# Designing a minibinder for a histidine-containing phosphotransfer protein

The target is a histidine-containing phosphotransfer protein from Cannabaceae, possibly a single domain of it.

Target sequence: MVGINRAQQHRNFVRSMNEQGILDHHFGYLETLQSDDNPLYISQLLGSFFRNAEAHIEEITRYMSEARFNFVNVHDTAHQLKGASANIGGCRVALACQELLQACYNKDKEGCFTSLERVKQEYNILHENLRRFCEFERANHAADEARRCRH

Starting binder, 66 residues: MTKEEALERMKKLAQRIAANDTKADVDEFMRIYNEWSGLPDELTEEELIILRVMYMDVLIIVKDRQ

The target's site is mostly helical, with a nonpolar patch at Tyr29, Leu33, Tyr41 and Leu45, a loop from Gln34 to Asn38, and polar neighbours including Ser48, Arg51 and Asn87. The binder meets it with helices 1 and 3. All structures and outcomes here come from model predictions, not experiments.

Each variant makes substitutions in the current lead, the best binder so far.

## p.Lys11Tyr

If we introduce p.Lys11Tyr, should we expect the binder to improve? No, expect a large decline. Lys11, in the binder's helix 1, rests against target Leu33. The variant cannot be placed reliably, so we can only infer that a rigid ring fits less easily than a flexible chain.

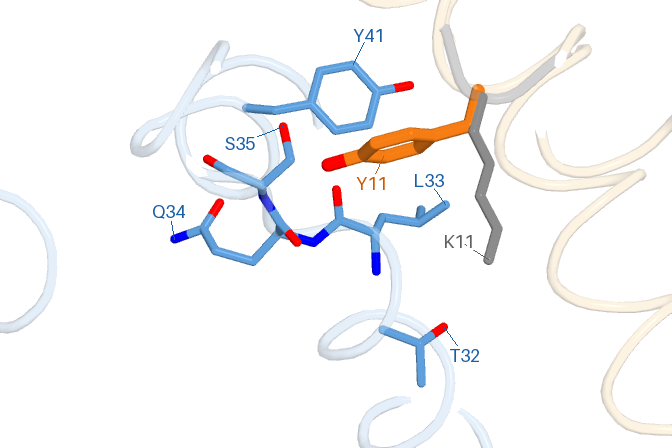
p.Lys11Tyr laid onto the earlier pose near target Leu33 and Ser35, with the old side chain gray, the new one orange and target residues blue. Dashes in these pictures mark polar contacts in a single prediction; some don't hold up in repeat predictions, and the text doesn't count them.

## p.Gln15Lys and p.Ile50Met

Does this version bind better than the current lead? No, predicted binding falls steeply. Binder Gln15, in helix 1, hydrogen-bonds to target Ser35 and the Leu33 backbone, while Ile50, in helix 3, covers target Tyr29 and Leu33. No dependable pose emerges, and either the added charge or the more flexible methionine could be responsible.

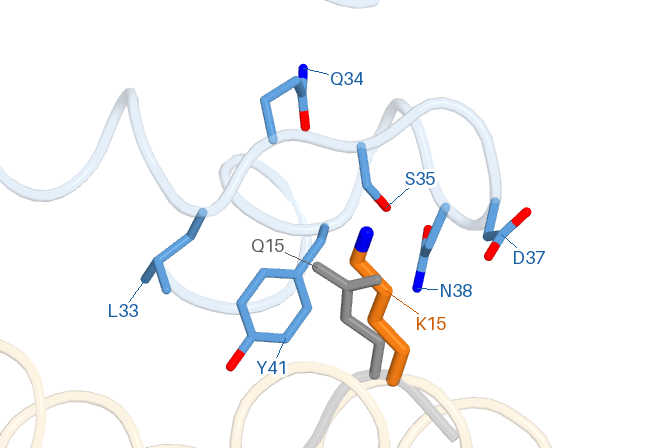
p.Gln15Lys laid onto the earlier pose near target Leu33, Ser35 and Asn38.

## p.Gln15Leu and p.Glu46His

If the current lead acquires this pair, which way does binding move? Probably nowhere; the prediction stays about flat. Binder Leu15 keeps glutamine's contact with target Asn38 and Tyr41 but loses its hydrogen bonds. In helix 3, Glu46 simply lies against target Tyr29, whereas His46 adds hydrogen bonds to that residue's backbone and to Thr32. Gain and loss may cancel, and neither substitution is kept.

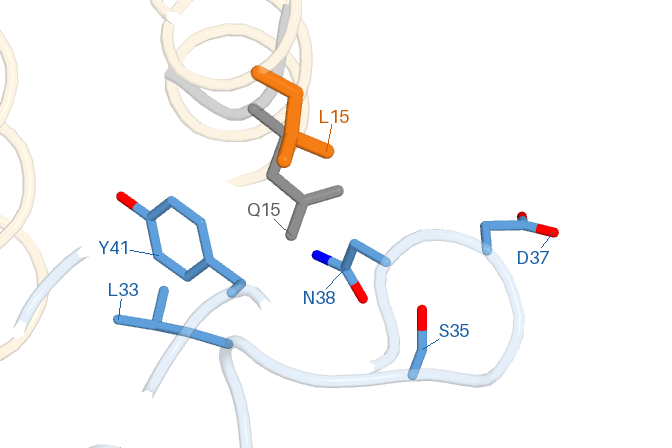
p.Gln15Leu beside target Ser35, Asn38 and Tyr41.

## p.Ile49Gln and p.Ile50Ala

Is this variant a stronger binder? No, it is predicted to be far weaker. Binder Ile49 sits against target His26, Tyr29 and Asn87, with Ile50 alongside on Tyr29 and Leu33. The new pose is uncertain, but making one isoleucine polar and shrinking the other plausibly strips nonpolar cover from this patch.

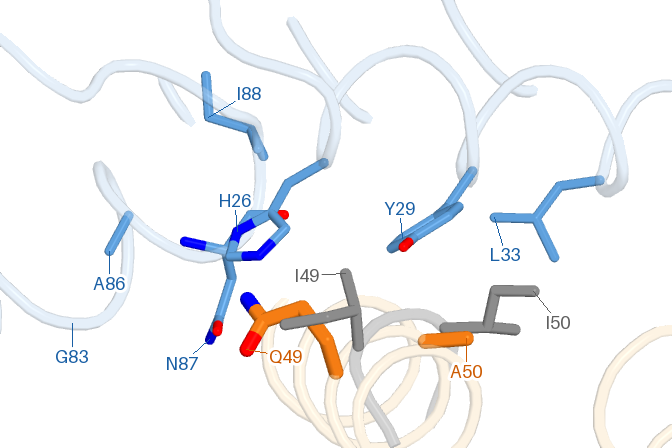
p.Ile49Gln and p.Ile50Ala laid onto the earlier pose near target His26, Tyr29 and Leu33.

## p.Met56Ile and p.Asp57Lys

Does this variant lose affinity for the target? Yes, the computed loss is large. In the binder's helix 3, Met56 touches target Phe49 and Ala84, and Asp57 hydrogen-bonds to Tyr41, Gln44 and Ser48. With no trustworthy pose, we can suspect that a long, positive lysine disrupts those bonds, though the branched isoleucine may also matter.

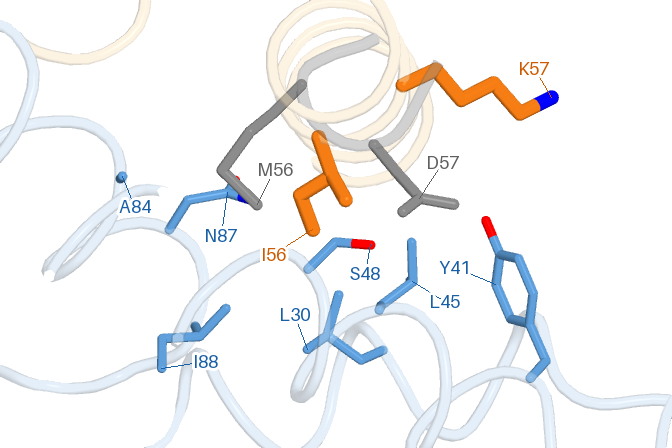
p.Met56Ile and p.Asp57Lys near target Tyr41, Ser48 and Ala84.

## p.Gln15Arg and p.Arg52Tyr

Should we expect an improvement from these substitutions? No, expect a steep decline. The binder gives up Gln15, its link to the target loop, and helix 3's Arg52, which leans on target Asn87. The model finds no convincing placement. As with lysine, a long positive side chain at 15 is suspect, but both arrive with a second change.

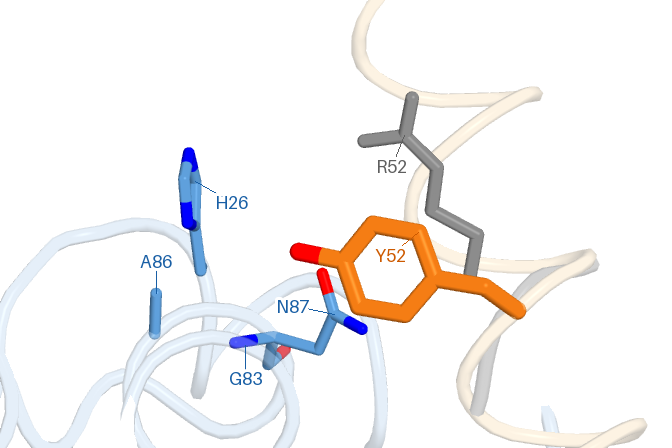
p.Arg52Tyr laid onto the earlier pose near target His26 and Asn87.

## p.Met54Asn and p.Lys63Ile

Compared with the current lead, is binding improved here? No, modelled binding drops sharply. In helix 3, binder Met54 contacts target Leu33, while Lys63 only grazes Asn52. The variant's position is unresolved. Putting polar asparagine against leucine seems the likelier cost, although the pair cannot be separated.

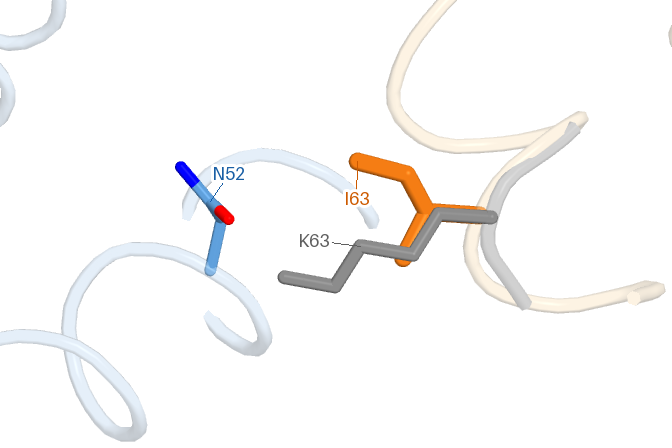
p.Lys63Ile laid onto the earlier pose near target Asn52.

## p.Glu45Asn and p.Ile60Phe

With this pair, which direction does binding take? Far downward, the model predicts. In helix 3, binder Glu45 hydrogen-bonds to target His25, His26 and Tyr29, but the shorter Asn45 hardly reaches the site. Phe60 keeps isoleucine's contacts with target Ser48 and Asn52 and adds Phe49. Lost bonds or the ring's bulk could contribute; added contact evidently guarantees nothing.

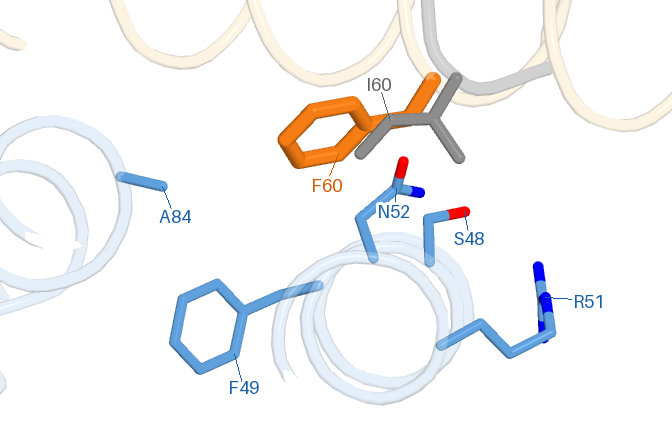
p.Ile60Phe beside target Ser48, Phe49 and Asn52.

## p.Ala18Tyr

Is the p.Ala18Tyr variant a stronger binder? No, it is predicted to be weaker. Binder Ala18, in helix 1, nestles against target Tyr41. Tyr18 meets Gln44 instead, and binder Gln15 loses its loop hydrogen bonds and its Tyr41 contact. This suggests that a large ring props the helix away.

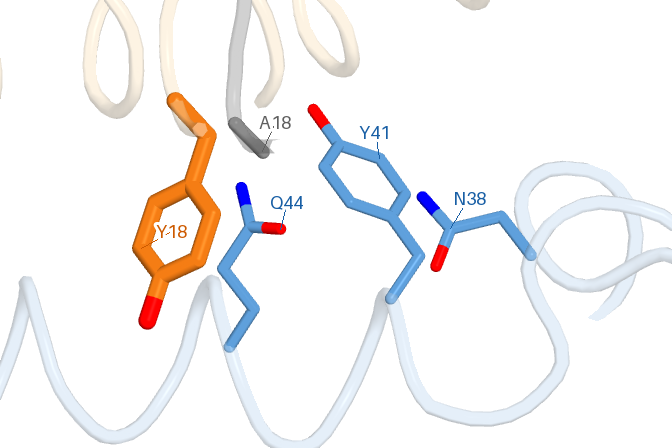
p.Ala18Tyr near target Asn38, Tyr41 and Gln44.

## p.Gln15Asn and p.Val53Ile

Does this variant lose affinity? No, it gains predicted affinity and becomes the current lead. Binder Asn15 retains glutamine's hydrogen bonds and adds others to the target Ser35 backbone and, through its own backbone, to Asn38. In helix 3, Ile53 keeps valine's contacts with target Leu30 and Asn87 while trading Leu45 for Leu33.

The shorter amide may fit the loop more closely, and the larger nonpolar group may fill the patch better, but neither is tested alone. Binder Glu45 loses its histidine hydrogen bonds, so these appear dispensable.

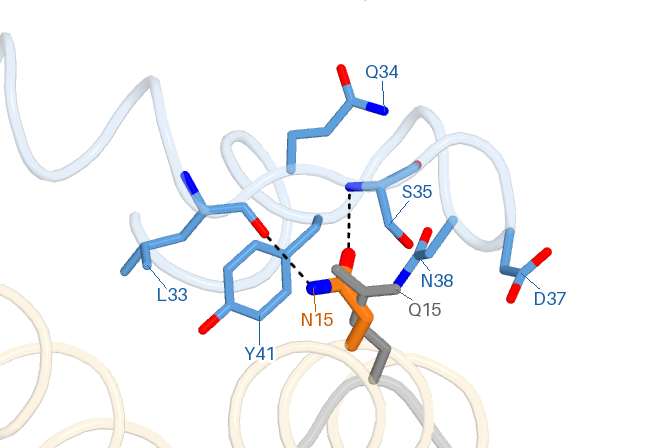
p.Gln15Asn beside target Leu33, Ser35, Asn38 and Tyr41.

## p.Asn15Val and p.Asp57Glu

If we introduce these, should the binder improve? No, expect a large decline. Binder Val15 loses asparagine's loop bonds and only brushes target Asn38. Glu57 stays against target Leu45 but swaps aspartate's Ser48 hydrogen bond for one to Tyr41. Since Leu15 is tolerated in an earlier pair, lost polarity may not be the whole story; valine's shape or glutamate's length could matter.

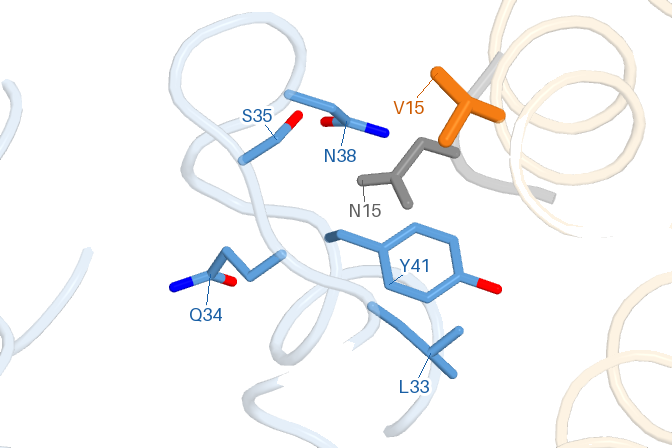
p.Asn15Val near target Ser35, Asn38 and Tyr41.

## p.Asp57Asn

Does the p.Asp57Asn version bind better than the current lead? Yes, predicted binding improves, and the substitution is carried forward. Binder Asn57 still touches target Leu45 but hydrogen-bonds to Tyr41 and Asn87 instead of Ser48. An amide both donates and accepts hydrogen bonds, and probably costs less to bury beside leucine than a charge does. That reading also fits the declines in the Lys57 and Glu57 pairs.

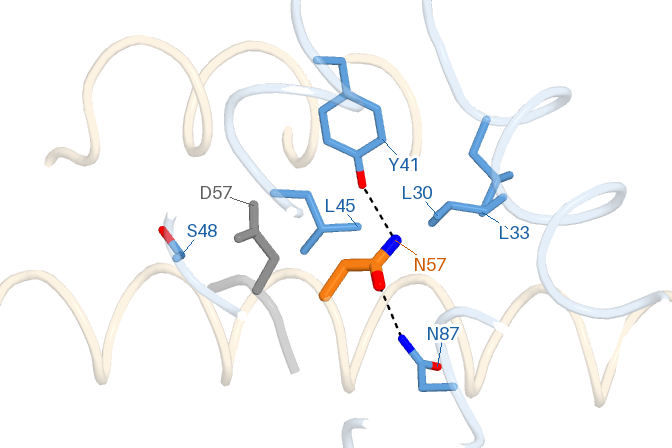
p.Asp57Asn among target Tyr41, Leu45, Ser48 and Asn87.

## p.Ile61Ser

If the current lead acquires p.Ile61Ser, where does binding go? Downward, by prediction. Binder Ile61, in helix 3, lies against target Leu45, while Ser61 makes only glancing contact with Leu45 and Ser48. Small, polar serine probably leaves the leucine poorly covered.

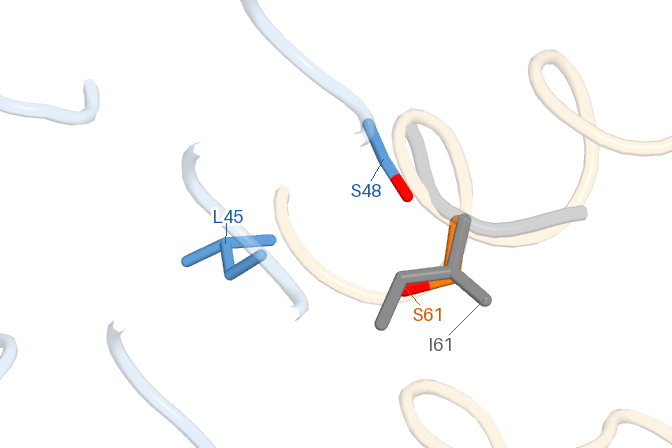
p.Ile61Ser near target Leu45 and Ser48.

## p.Met56Leu and p.Asp64His

Is this a stronger binder? No, it is modelled as weaker. Binder Leu56 preserves methionine's contact with target Asn87. Asp64, near the end of helix 3, forms a salt bridge with target Arg51 and a hydrogen bond to Ser48, whereas His64 holds no lasting contact. Losing the charge pair is the likelier cause.

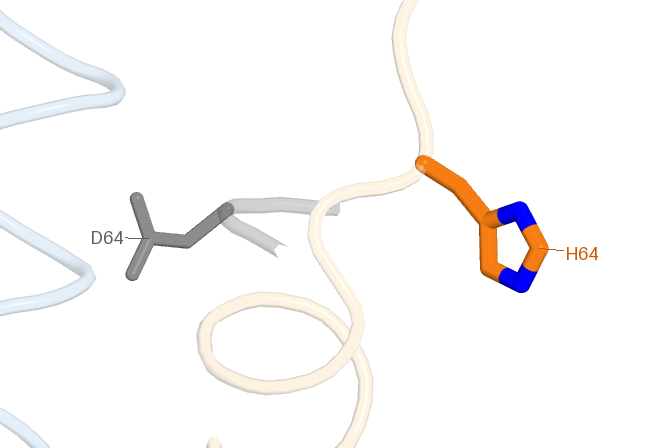
p.Asp64His, with the old binder laid onto the new pose and no target residue close enough to draw.

## p.Ile49Phe and p.Asp64Arg

Does this variant lose affinity? Yes, predicted affinity falls a long way. Binder Phe49 extends isoleucine's Tyr29 contact to target His26 and Asn87, but Arg64 replaces the salt bridge with a positive charge close to target Arg51. Repulsion could explain a steeper drop than with histidine, though the accompanying substitutions differ.

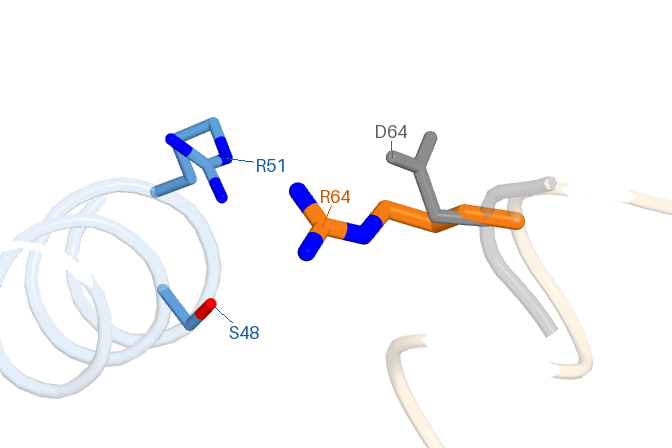
p.Asp64Arg near target Ser48 and Arg51, with the old binder laid onto the new pose.

## p.Lys11Gln

Should we expect p.Lys11Gln to improve the binder? No, expect no meaningful change. Binder Lys11 now hydrogen-bonds to the target Thr32 backbone and touches Leu33 and Ser35. Gln11 bonds to the Leu33 backbone instead and stays against that residue. Given tyrosine's result, a slim, flexible side chain seems to matter more than charge. The current lead keeps its lysine.

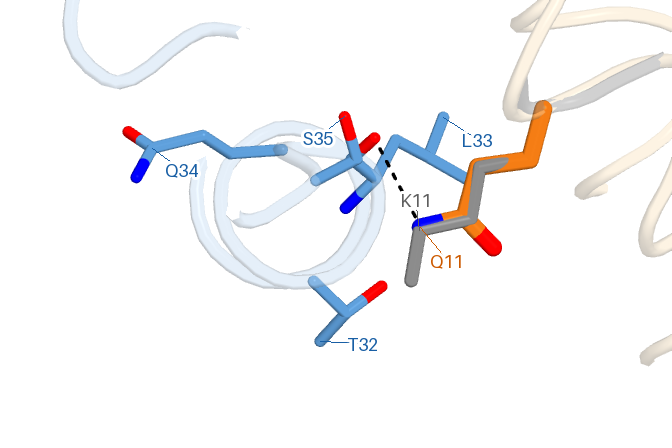
p.Lys11Gln beside target Thr32, Leu33 and Ser35.

## What this target wants from a binder

The best design carries p.Gln15Asn, p.Val53Ile and p.Asp57Asn. It is predicted to bind far better than the starting binder, with a confidently modelled interface.

Its sequence: MTKEEALERMKKLANRIAANDTKADVDEFMRIYNEWSGLPDELTEEELIILRIMYMNVLIIVKDRQ

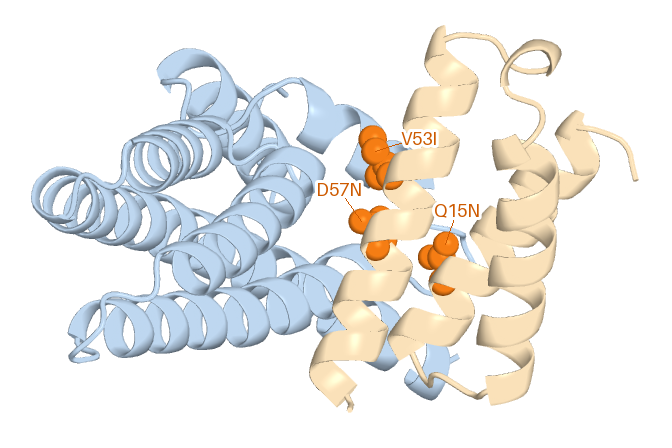
The whole final complex, with the target pale blue, the binder pale orange and side chains that differ from the start as orange spheres.

In the binder's helix 1, the predictions favor a flexible polar residue at 11, asparagine at 15 to bond with the target loop, and a small residue at 18 against target Tyr41. Tyrosine at 11 or 18 is disfavored on its own.

In helix 3, they favor nonpolar side chains at 49, 50, 53 and 54 over target Tyr29 and Leu33, and at 60 and 61 over Leu45. Position 57 suits a neutral amide linking target Tyr41 and Asn87, and 64 suits an acid facing Arg51. Only the preferences at 57 and 61 in this helix rest on single substitutions.

The predictions argue against shrinking the nonpolar residues or making them polar and, on evidence from paired substitutions, against positive charge at binder positions 15, 57 and 64.